The target is a MaoC/PaaZ C-terminal domain-containing protein from Alphaproteobacteria.

Target sequence: MTLLSYDMLSPEQKLVGPGRTIGETDFSMGCMVTGDWHPVHCDAVFARDTPAGKPVLHGGYLTAIMLGMTAGLLTFHEPVVLLLGLEKWAFRAPVVAGDTLHLELTLHSKRRSSSGDRGILQFRQQLLNQRSEAVVEGISSHMVAGTGPGK

Starting binder sequence: GRIKWKKYVFKFPGSLQEVEERVVDFFERHFGLESELIESLGSSILLGFNDGKGVWVFLVADFDFDDDDDDDETVEATIYVAEKYVDEFEELIQ

The predicted pose of the binder on its target:
């Protein structure tokens, strides 16, 4: 794992994460974490008669997975790294058990705060399945602060 | 599953709420189907449309990432229609 720093990141730089296969236990975890027990997520009989033909994973749980994958990719020398927000967050395709997902991040922008003591980074997020289809897309904003090796 | 579905993708001007209201009105008025919100997160919604005996239409509506003008809102709406309603649906949208 390579440590990053604000100064070393280049515009449009892409980071690509490892795959994660969605299993049956992810659906139970999704229901418990989100509190959403709609039968589209957890009732195989109901889901059989939907376009996916199987239960589909919660958007909120997918977002949690993406942010965990993001944390694994965005390991910084700067001691302070905070998520500031998510915007333009869209769910493009259903996710079913057996799908293998990986995250791609592209640096959309970087800037210093007016005081110069913080870096603000925006990443375009794409969660892709085994067919290279984007299932979730959006922009995440992060703050980094403190001394890093780029100095 | 045992129901065959046809997928349609539309891009609509307006807010997510405006598009949702138009689609809900369309399926209620023309098909007698009631909407149910299944999931809502951020700029995305998933609706089901039912007649009390089954769900025959699904709507997934999202912010359109292909829009490069931040003054104009657009929504990408993906509509899944059960085969029994496909012919009537296609007639109404032409």
């Amino acid at each position: 794992m390579t440590l990053l720093s604000y100064d070393m990141l280049s515009p449009e730089q892409k980071l690509v994460g490892p795959g994660r296969t969605i299993g049956e236990t992810d659906f139970s975890m999704g229901c418990m974490v989100t509190g959403d027990w709609h039968p589209v997520h957890c009732d195989a009989v109901f889901a059989r008669d939907t376009p996916a033909g199987k239960p589909v994973l919660h958007g909120g749980y997918l977002t949690a997975i993406m942010l965990g994958m993001t944390a694994g990719l965005l390991t910084f020398h700067e001691p302070v790294v905070l998520l500031l927000g998510l915007e333009k967050w869209a769910f493009r395709a259903p996710v079913v058990a057996g799908d293998t997902l990986h995250l791609e991040l592209t640096l959309h922008s970087k800037r210093r705060s007016s005081s110069g003591d913080r870096g603000i980074l925006q990443f375009r997020q794409q969660l892709l399945n085994q067919r290279s289809e984007a299932v979730v897309e959006g922009i995440s904003s992060h703050m980094v602060a403190g001394t890093g090796p780029g100095k | 599953g045992r129901i065959k579905w046809k997928k349609y993708v539309f891009k609509f001007p307006g807010s997510l709420q405006e598009v949702e209201e138009r689609v809900v009105d369309f399926f209620e008025r023309h098909f007698g189907l009631e909407s149910e919100l299944i999931e809502s997160l951020g700029s995305s919604i998933l609706l089901g449309f039912n007649d009390g005996k089954g769900v025959w239409v699904f709507l997934v509506a999202d912010f359109d990432f292909d829009d490069d003008d931040d003054d104009d809102e657009t929504v990408e709406a993906t509509i899944y229609v059960a085969e029994k309603y496909v012919d009537e649906f296609e007639e109404l949208i032409q």

Every structure and binding effect we discuss is a computed prediction, not a measurement.

## Mutant 1

We begin with L41->H + S44->F in the binder, which scores below the starting design. Originally, L41 rests against the target's G59 and F91, and S44 also meets F91. The mutant cannot be placed reliably on the target, so we have no new contacts to interpret. The starting design remains our incumbent, the best so far.

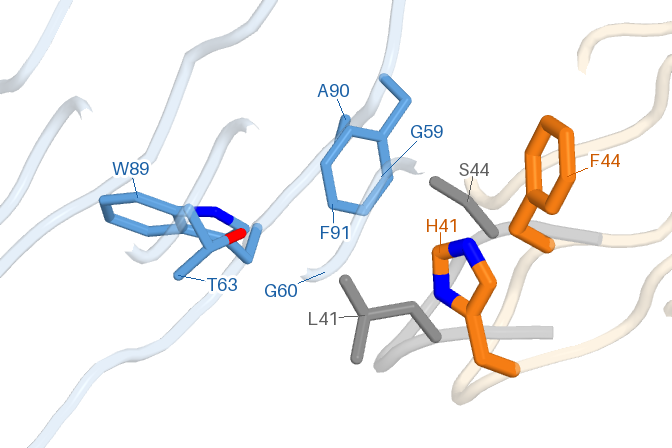
Here are L41->H + S44->F near target G59, W89 and F91, with old side chains in gray, new ones in orange and target residues in blue. Throughout, dashed lines are the polar contacts of just the one model drawn; the discussion ignores those that don't recur across predictions.

## Mutant 2

V55->R + F58->W is predicted to bind better, and both substitutions carry forward. Arginine keeps valine's contact with target F46. Tryptophan still covers target T50 and P51, but its larger ring system also reaches F46. That wider nonpolar contact plausibly outweighs binder E39 losing touch with target H58, though we cannot credit either substitution alone.

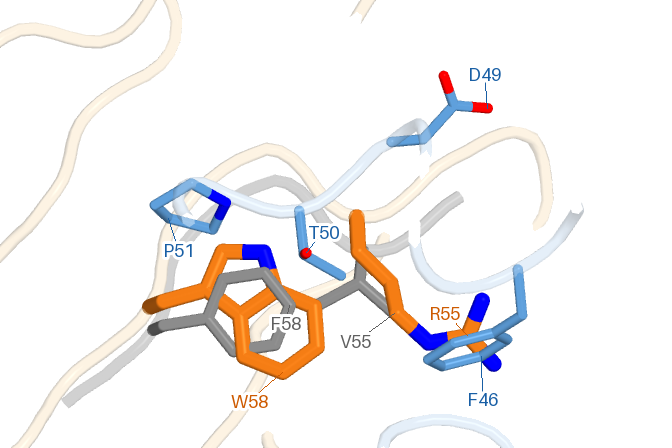
V55->R + F58->W appear beside target F46, D49, T50 and P51.

## Mutant 3

Next, V60->R + D62->N is superior by the score and becomes the incumbent. Valine only grazes target F91, whereas the longer arginine brushes the whole stretch from F91 to P94. Asparagine gives up aspartate's salt bridge to target R92 but lies against both A90 and R92. Elsewhere, binder S43 loses a hydrogen bond to the target's W89 backbone. The salt bridge seems dispensable, at least in this pairing.

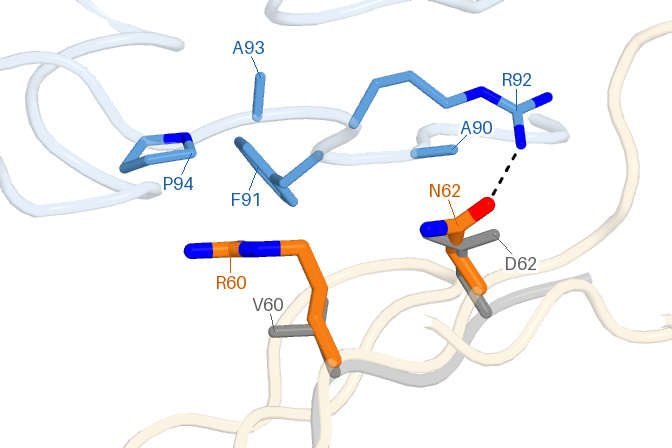
We see V60->R + D62->N along target residues A90 to P94.

## Mutant 4

With I38->E + L41->M, the design falls far below the incumbent's score and is set aside. Binder I38 normally sits against target H38 and V40, and L41 against G59 and F91. No trustworthy bound arrangement emerges for the mutant. Burying a charge beside a valine could be costly, but that is only an inference.

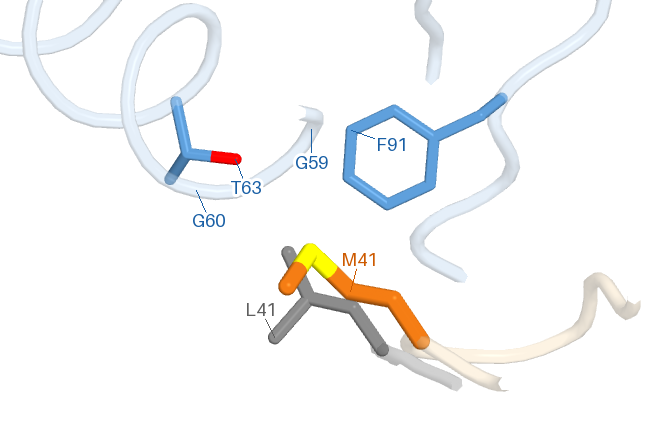
L41->M is shown with target G59, G60, T63 and F91.

## Mutant 5

R2->H + I3->V + E39->N + R55->K is expected to hurt greatly, so the incumbent stays. Histidine loses the arginine's contact with target R48 and its salt bridge to D49, while V3 still meets D49. N39 gives up a hydrogen bond to the target's G59 backbone, and K55 only skims target F46 and D49. Removing like charges near target R48 and D36 apparently cannot repay these losses.

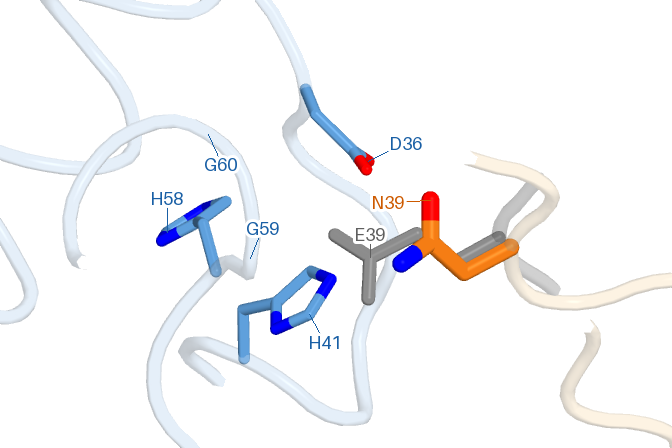
This view places E39->N among target D36, H58 and G59.

## Mutant 6

S44->T + L46->N scores above the incumbent, and we keep both. Threonine, like serine, touches target F91 and hydrogen-bonds to its backbone. Binder position 46 has no lasting target contact before or after, and binder E36 loses its hydrogen bond to target H38. The contacts do not explain the gain, although threonine's preference for strands might steady the binder's third strand.

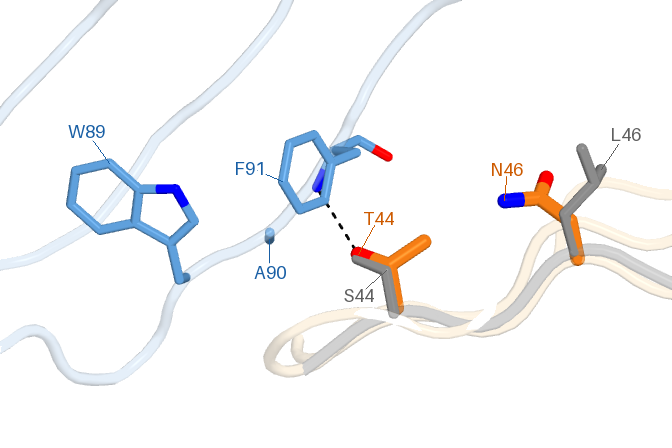
S44->T + L46->N are drawn with target W89, A90 and F91.

## Mutant 7

For R55->F + E76->N, predicted binding is essentially unchanged, and neither is adopted. Phenylalanine leans on target F46 as arginine does, suggesting that this contact needs no positive charge. N76 drops a faint contact with target R92, while binder E36 regains its hydrogen bond to target H38.

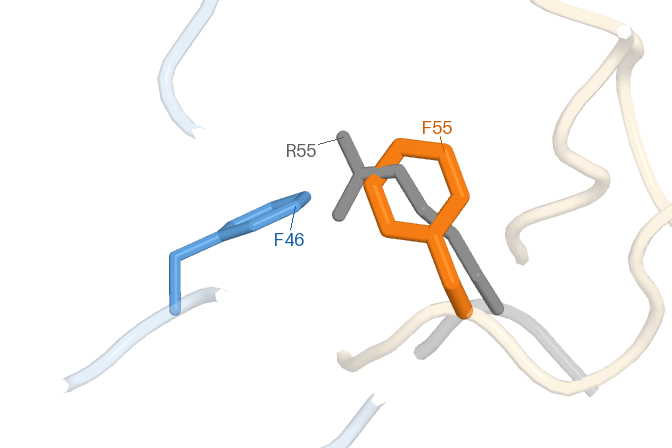
Here R55->F sits beside target F46.

## Mutant 8

G1->A + R60->K is inferior by the score and goes no further. Alanine keeps a glancing contact with target R48 and loses one with G53. Lysine still lies along target R92, but the hydrogen bond moves from the backbone of R92 to that of F91. Arginine's broad guanidinium group may suit this loop better, though the accompanying substitution could also matter.

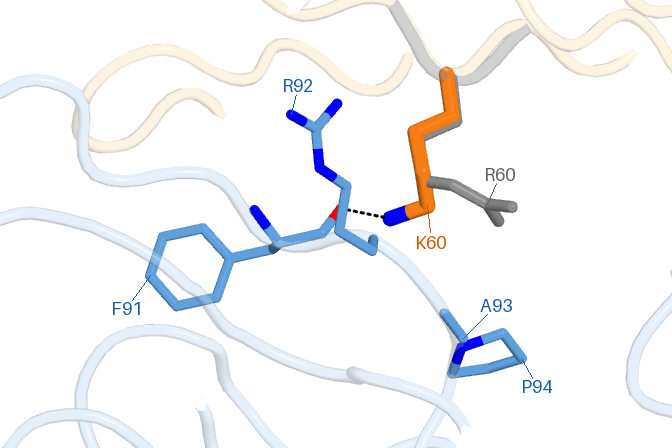
R60->K is pictured against target F91, R92, A93 and P94.

## Mutant 9

Now take E36->Y + L37->M + S43->Q + R55->E, which is predicted to bind much worse and is discarded. Y36 gains light contacts with target H38 and F46, while M37 loses one with H38. Q43 keeps the main-chain hydrogen bond with target W89 and adds contact with K88 and W89. E55, however, lets go of target F46, a plausible contributor to the drop.

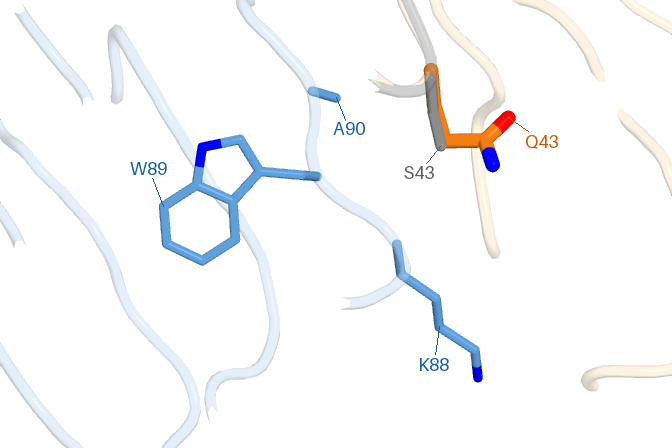
We look at S43->Q next to target K88, W89 and A90.

## Mutant 10

S43->D + N50->D + W58->F + F63->D scores about level with the incumbent, which we retain. D43 adds contact with target K88 and hydrogen bonds to the K88 and W89 backbone. Meanwhile, F58 no longer reaches target F46, and binder position 63 trades a backbone hydrogen bond to target R92 for a faint touch. Binder position 50 stays off the interface. Gains and losses may simply cancel.

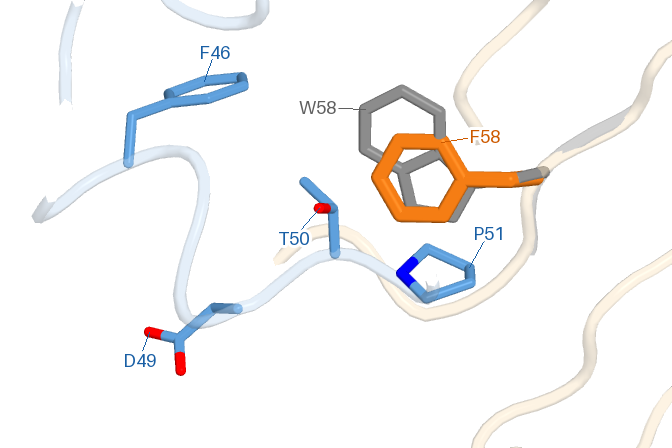
W58->F appears with target F46, D49, T50 and P51.

## Mutant 11

The combination E36->R + R60->K + D64->E + E76->F is far inferior by the score, and we leave it behind. In the incumbent, R60 hydrogen-bonds to the target's R92 backbone, D64 and E76 graze R92, and E36 has no persistent partner. The mutant's placement is too uncertain for contacts to tell us why it fares this way.

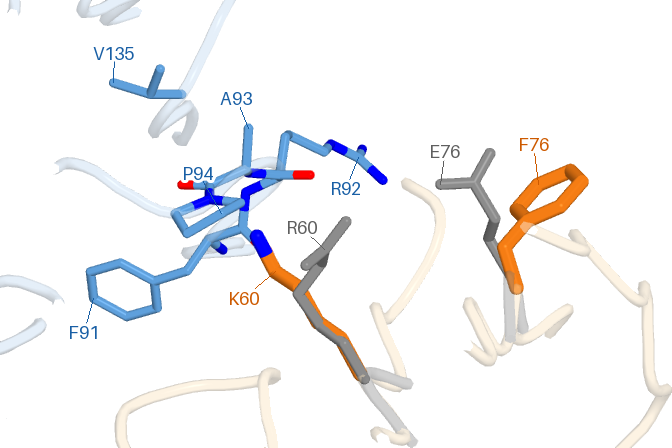
R60->K + E76->F are shown near target F91 to P94 and V135.

## Mutant 12

W5->F + L41->F + S43->D + F63->S is expected to help, and all four enter the incumbent. F41 keeps leucine's contacts with target G59 and F91 and extends to G60; a flat ring may fit well over glycines, which leave their backbone exposed. D43 again hydrogen-bonds to the target's K88 and W89 backbone and nestles against both residues.

F5 stays on target T50 and P51 but lacks tryptophan's hydrogen bond to the T50 backbone. S63 loses the backbone hydrogen bond to target R92, only skimming A90 and R92. The contacts point to F41 and D43 as likely contributors, but neither is tested alone.

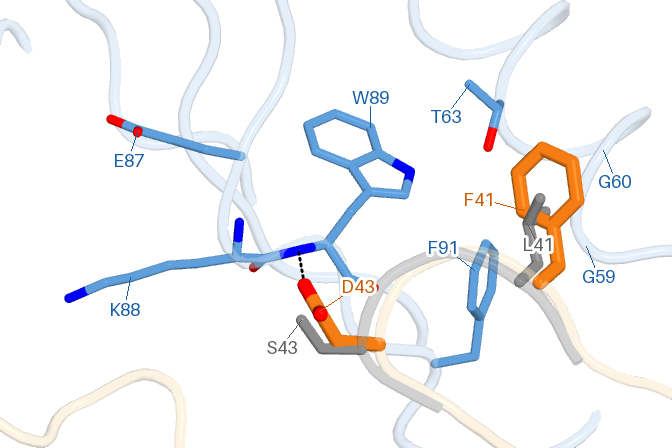
Here L41->F + S43->D lie among target G59, G60, K88, W89 and F91.

## Mutant 13

I38->Y + F41->I + T44->I + R55->W scores far below the incumbent and is dropped. Y38 still meets target H38 and V40, and W55 still meets F46. But I41 no longer reaches target G60, and I44, despite adding contact with target A90, has no hydroxyl for the F91 backbone. Binder D43 also disengages from target K88, while E39 no longer sits near the like charge of target D36. Lost backbone hydrogen bonds may account for part of the decline.

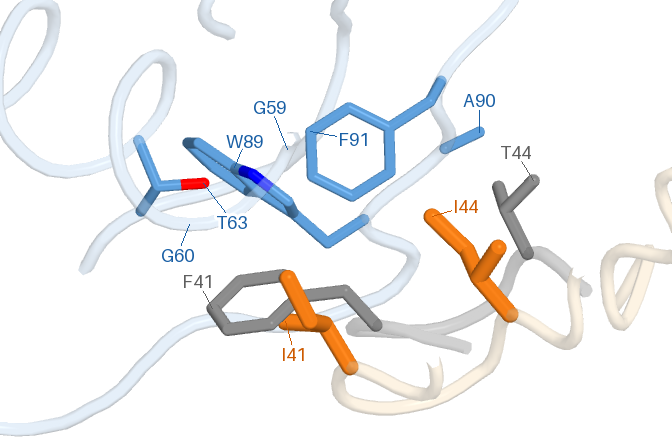
F41->I + T44->I are drawn beside target G59, G60, A90 and F91.

## Mutant 14

With I38->L + R55->L, the design is predicted to bind worse, so the incumbent holds. L38 makes only light contact with target H38, V40 and H41, and L55 merely brushes F46 and D49. Binder W58 shifts from target F46 to V40. Both new side chains are hydrophobic, so shape and reach seem to matter on this patch.

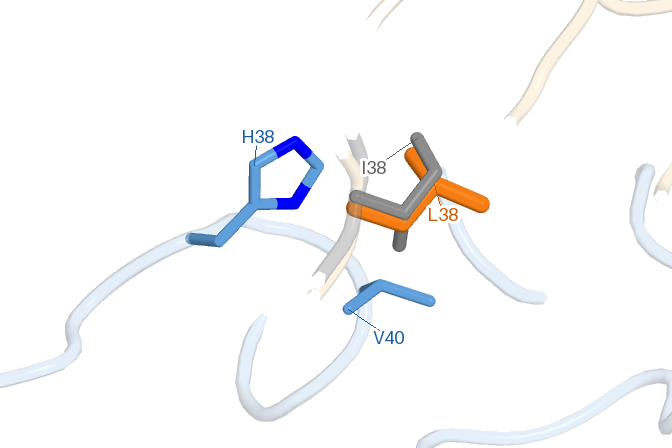
This view shows binder I38->L with target H38 and V40.

## Mutant 15

R60->M + F65->R is expected to hurt, and neither is kept. Methionine still runs alongside target R92 but cannot donate arginine's hydrogen bond to its backbone. R65 weakens the contact that phenylalanine makes with target K88 and brings a positive charge toward that lysine. Either change could be responsible.

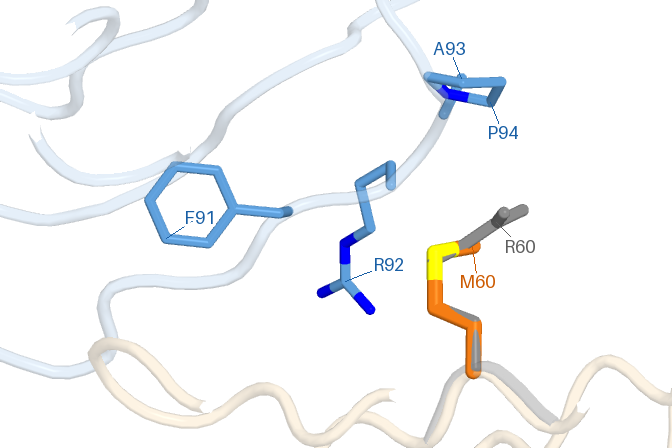
R60->M is seen alongside target F91, R92, A93 and P94.

## What this target wants

Our best design is mutant 12, which is predicted to bind far better than the start. It carries W5->F + L41->F + S43->D + S44->T + L46->N + V55->R + F58->W + V60->R + D62->N + F63->S.

Final binder sequence: GRIKFKKYVFKFPGSLQEVEERVVDFFERHFGLESELIESFGDTINLGFNDGKGRWVWLRANSDFDDDDDDDETVEATIYVAEKYVDEFEELIQ

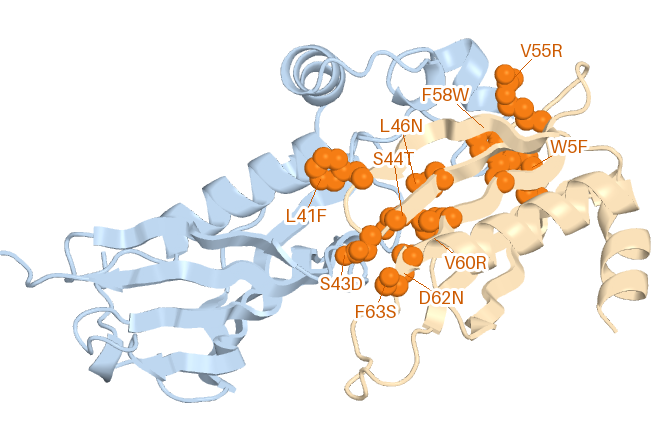
The whole final complex shows the target in pale blue and the binder in pale orange, with orange spheres for side chains that differ from the start.

Because substitutions always come in groups, our lessons about single positions are inferences. The predictions favor a binder that hydrogen-bonds to the target's backbone from K88 to R92. That calls for short polar side chains at binder D43, T44 and N62, and a long donor at R60, with the ring of F65 resting against target K88.

They also favor closely fitted nonpolar contacts: branched I38 against target H38 and V40, aromatic F41 over target G59, G60 and F91, and broad W58 across target F46, T50 and P51. Binder F5 and Y80 add rings around P51, and either arginine or phenylalanine at binder position 55 serves F46. The best design also keeps R2's salt bridge to target D49 and E39's hydrogen bond to the target's G59 backbone.

Finally, the predictions argue against replacing binder R60 with lysine or methionine, removing the hydroxyl at position 44, or loosening the hold on target F46. Glutamate, tyrosine or leucine at binder position 38, and histidine, methionine or isoleucine at 41, appear only in mutants that score below the incumbent. Even a conservative substitution deserves caution when it gives up a backbone hydrogen bond or a snug fit.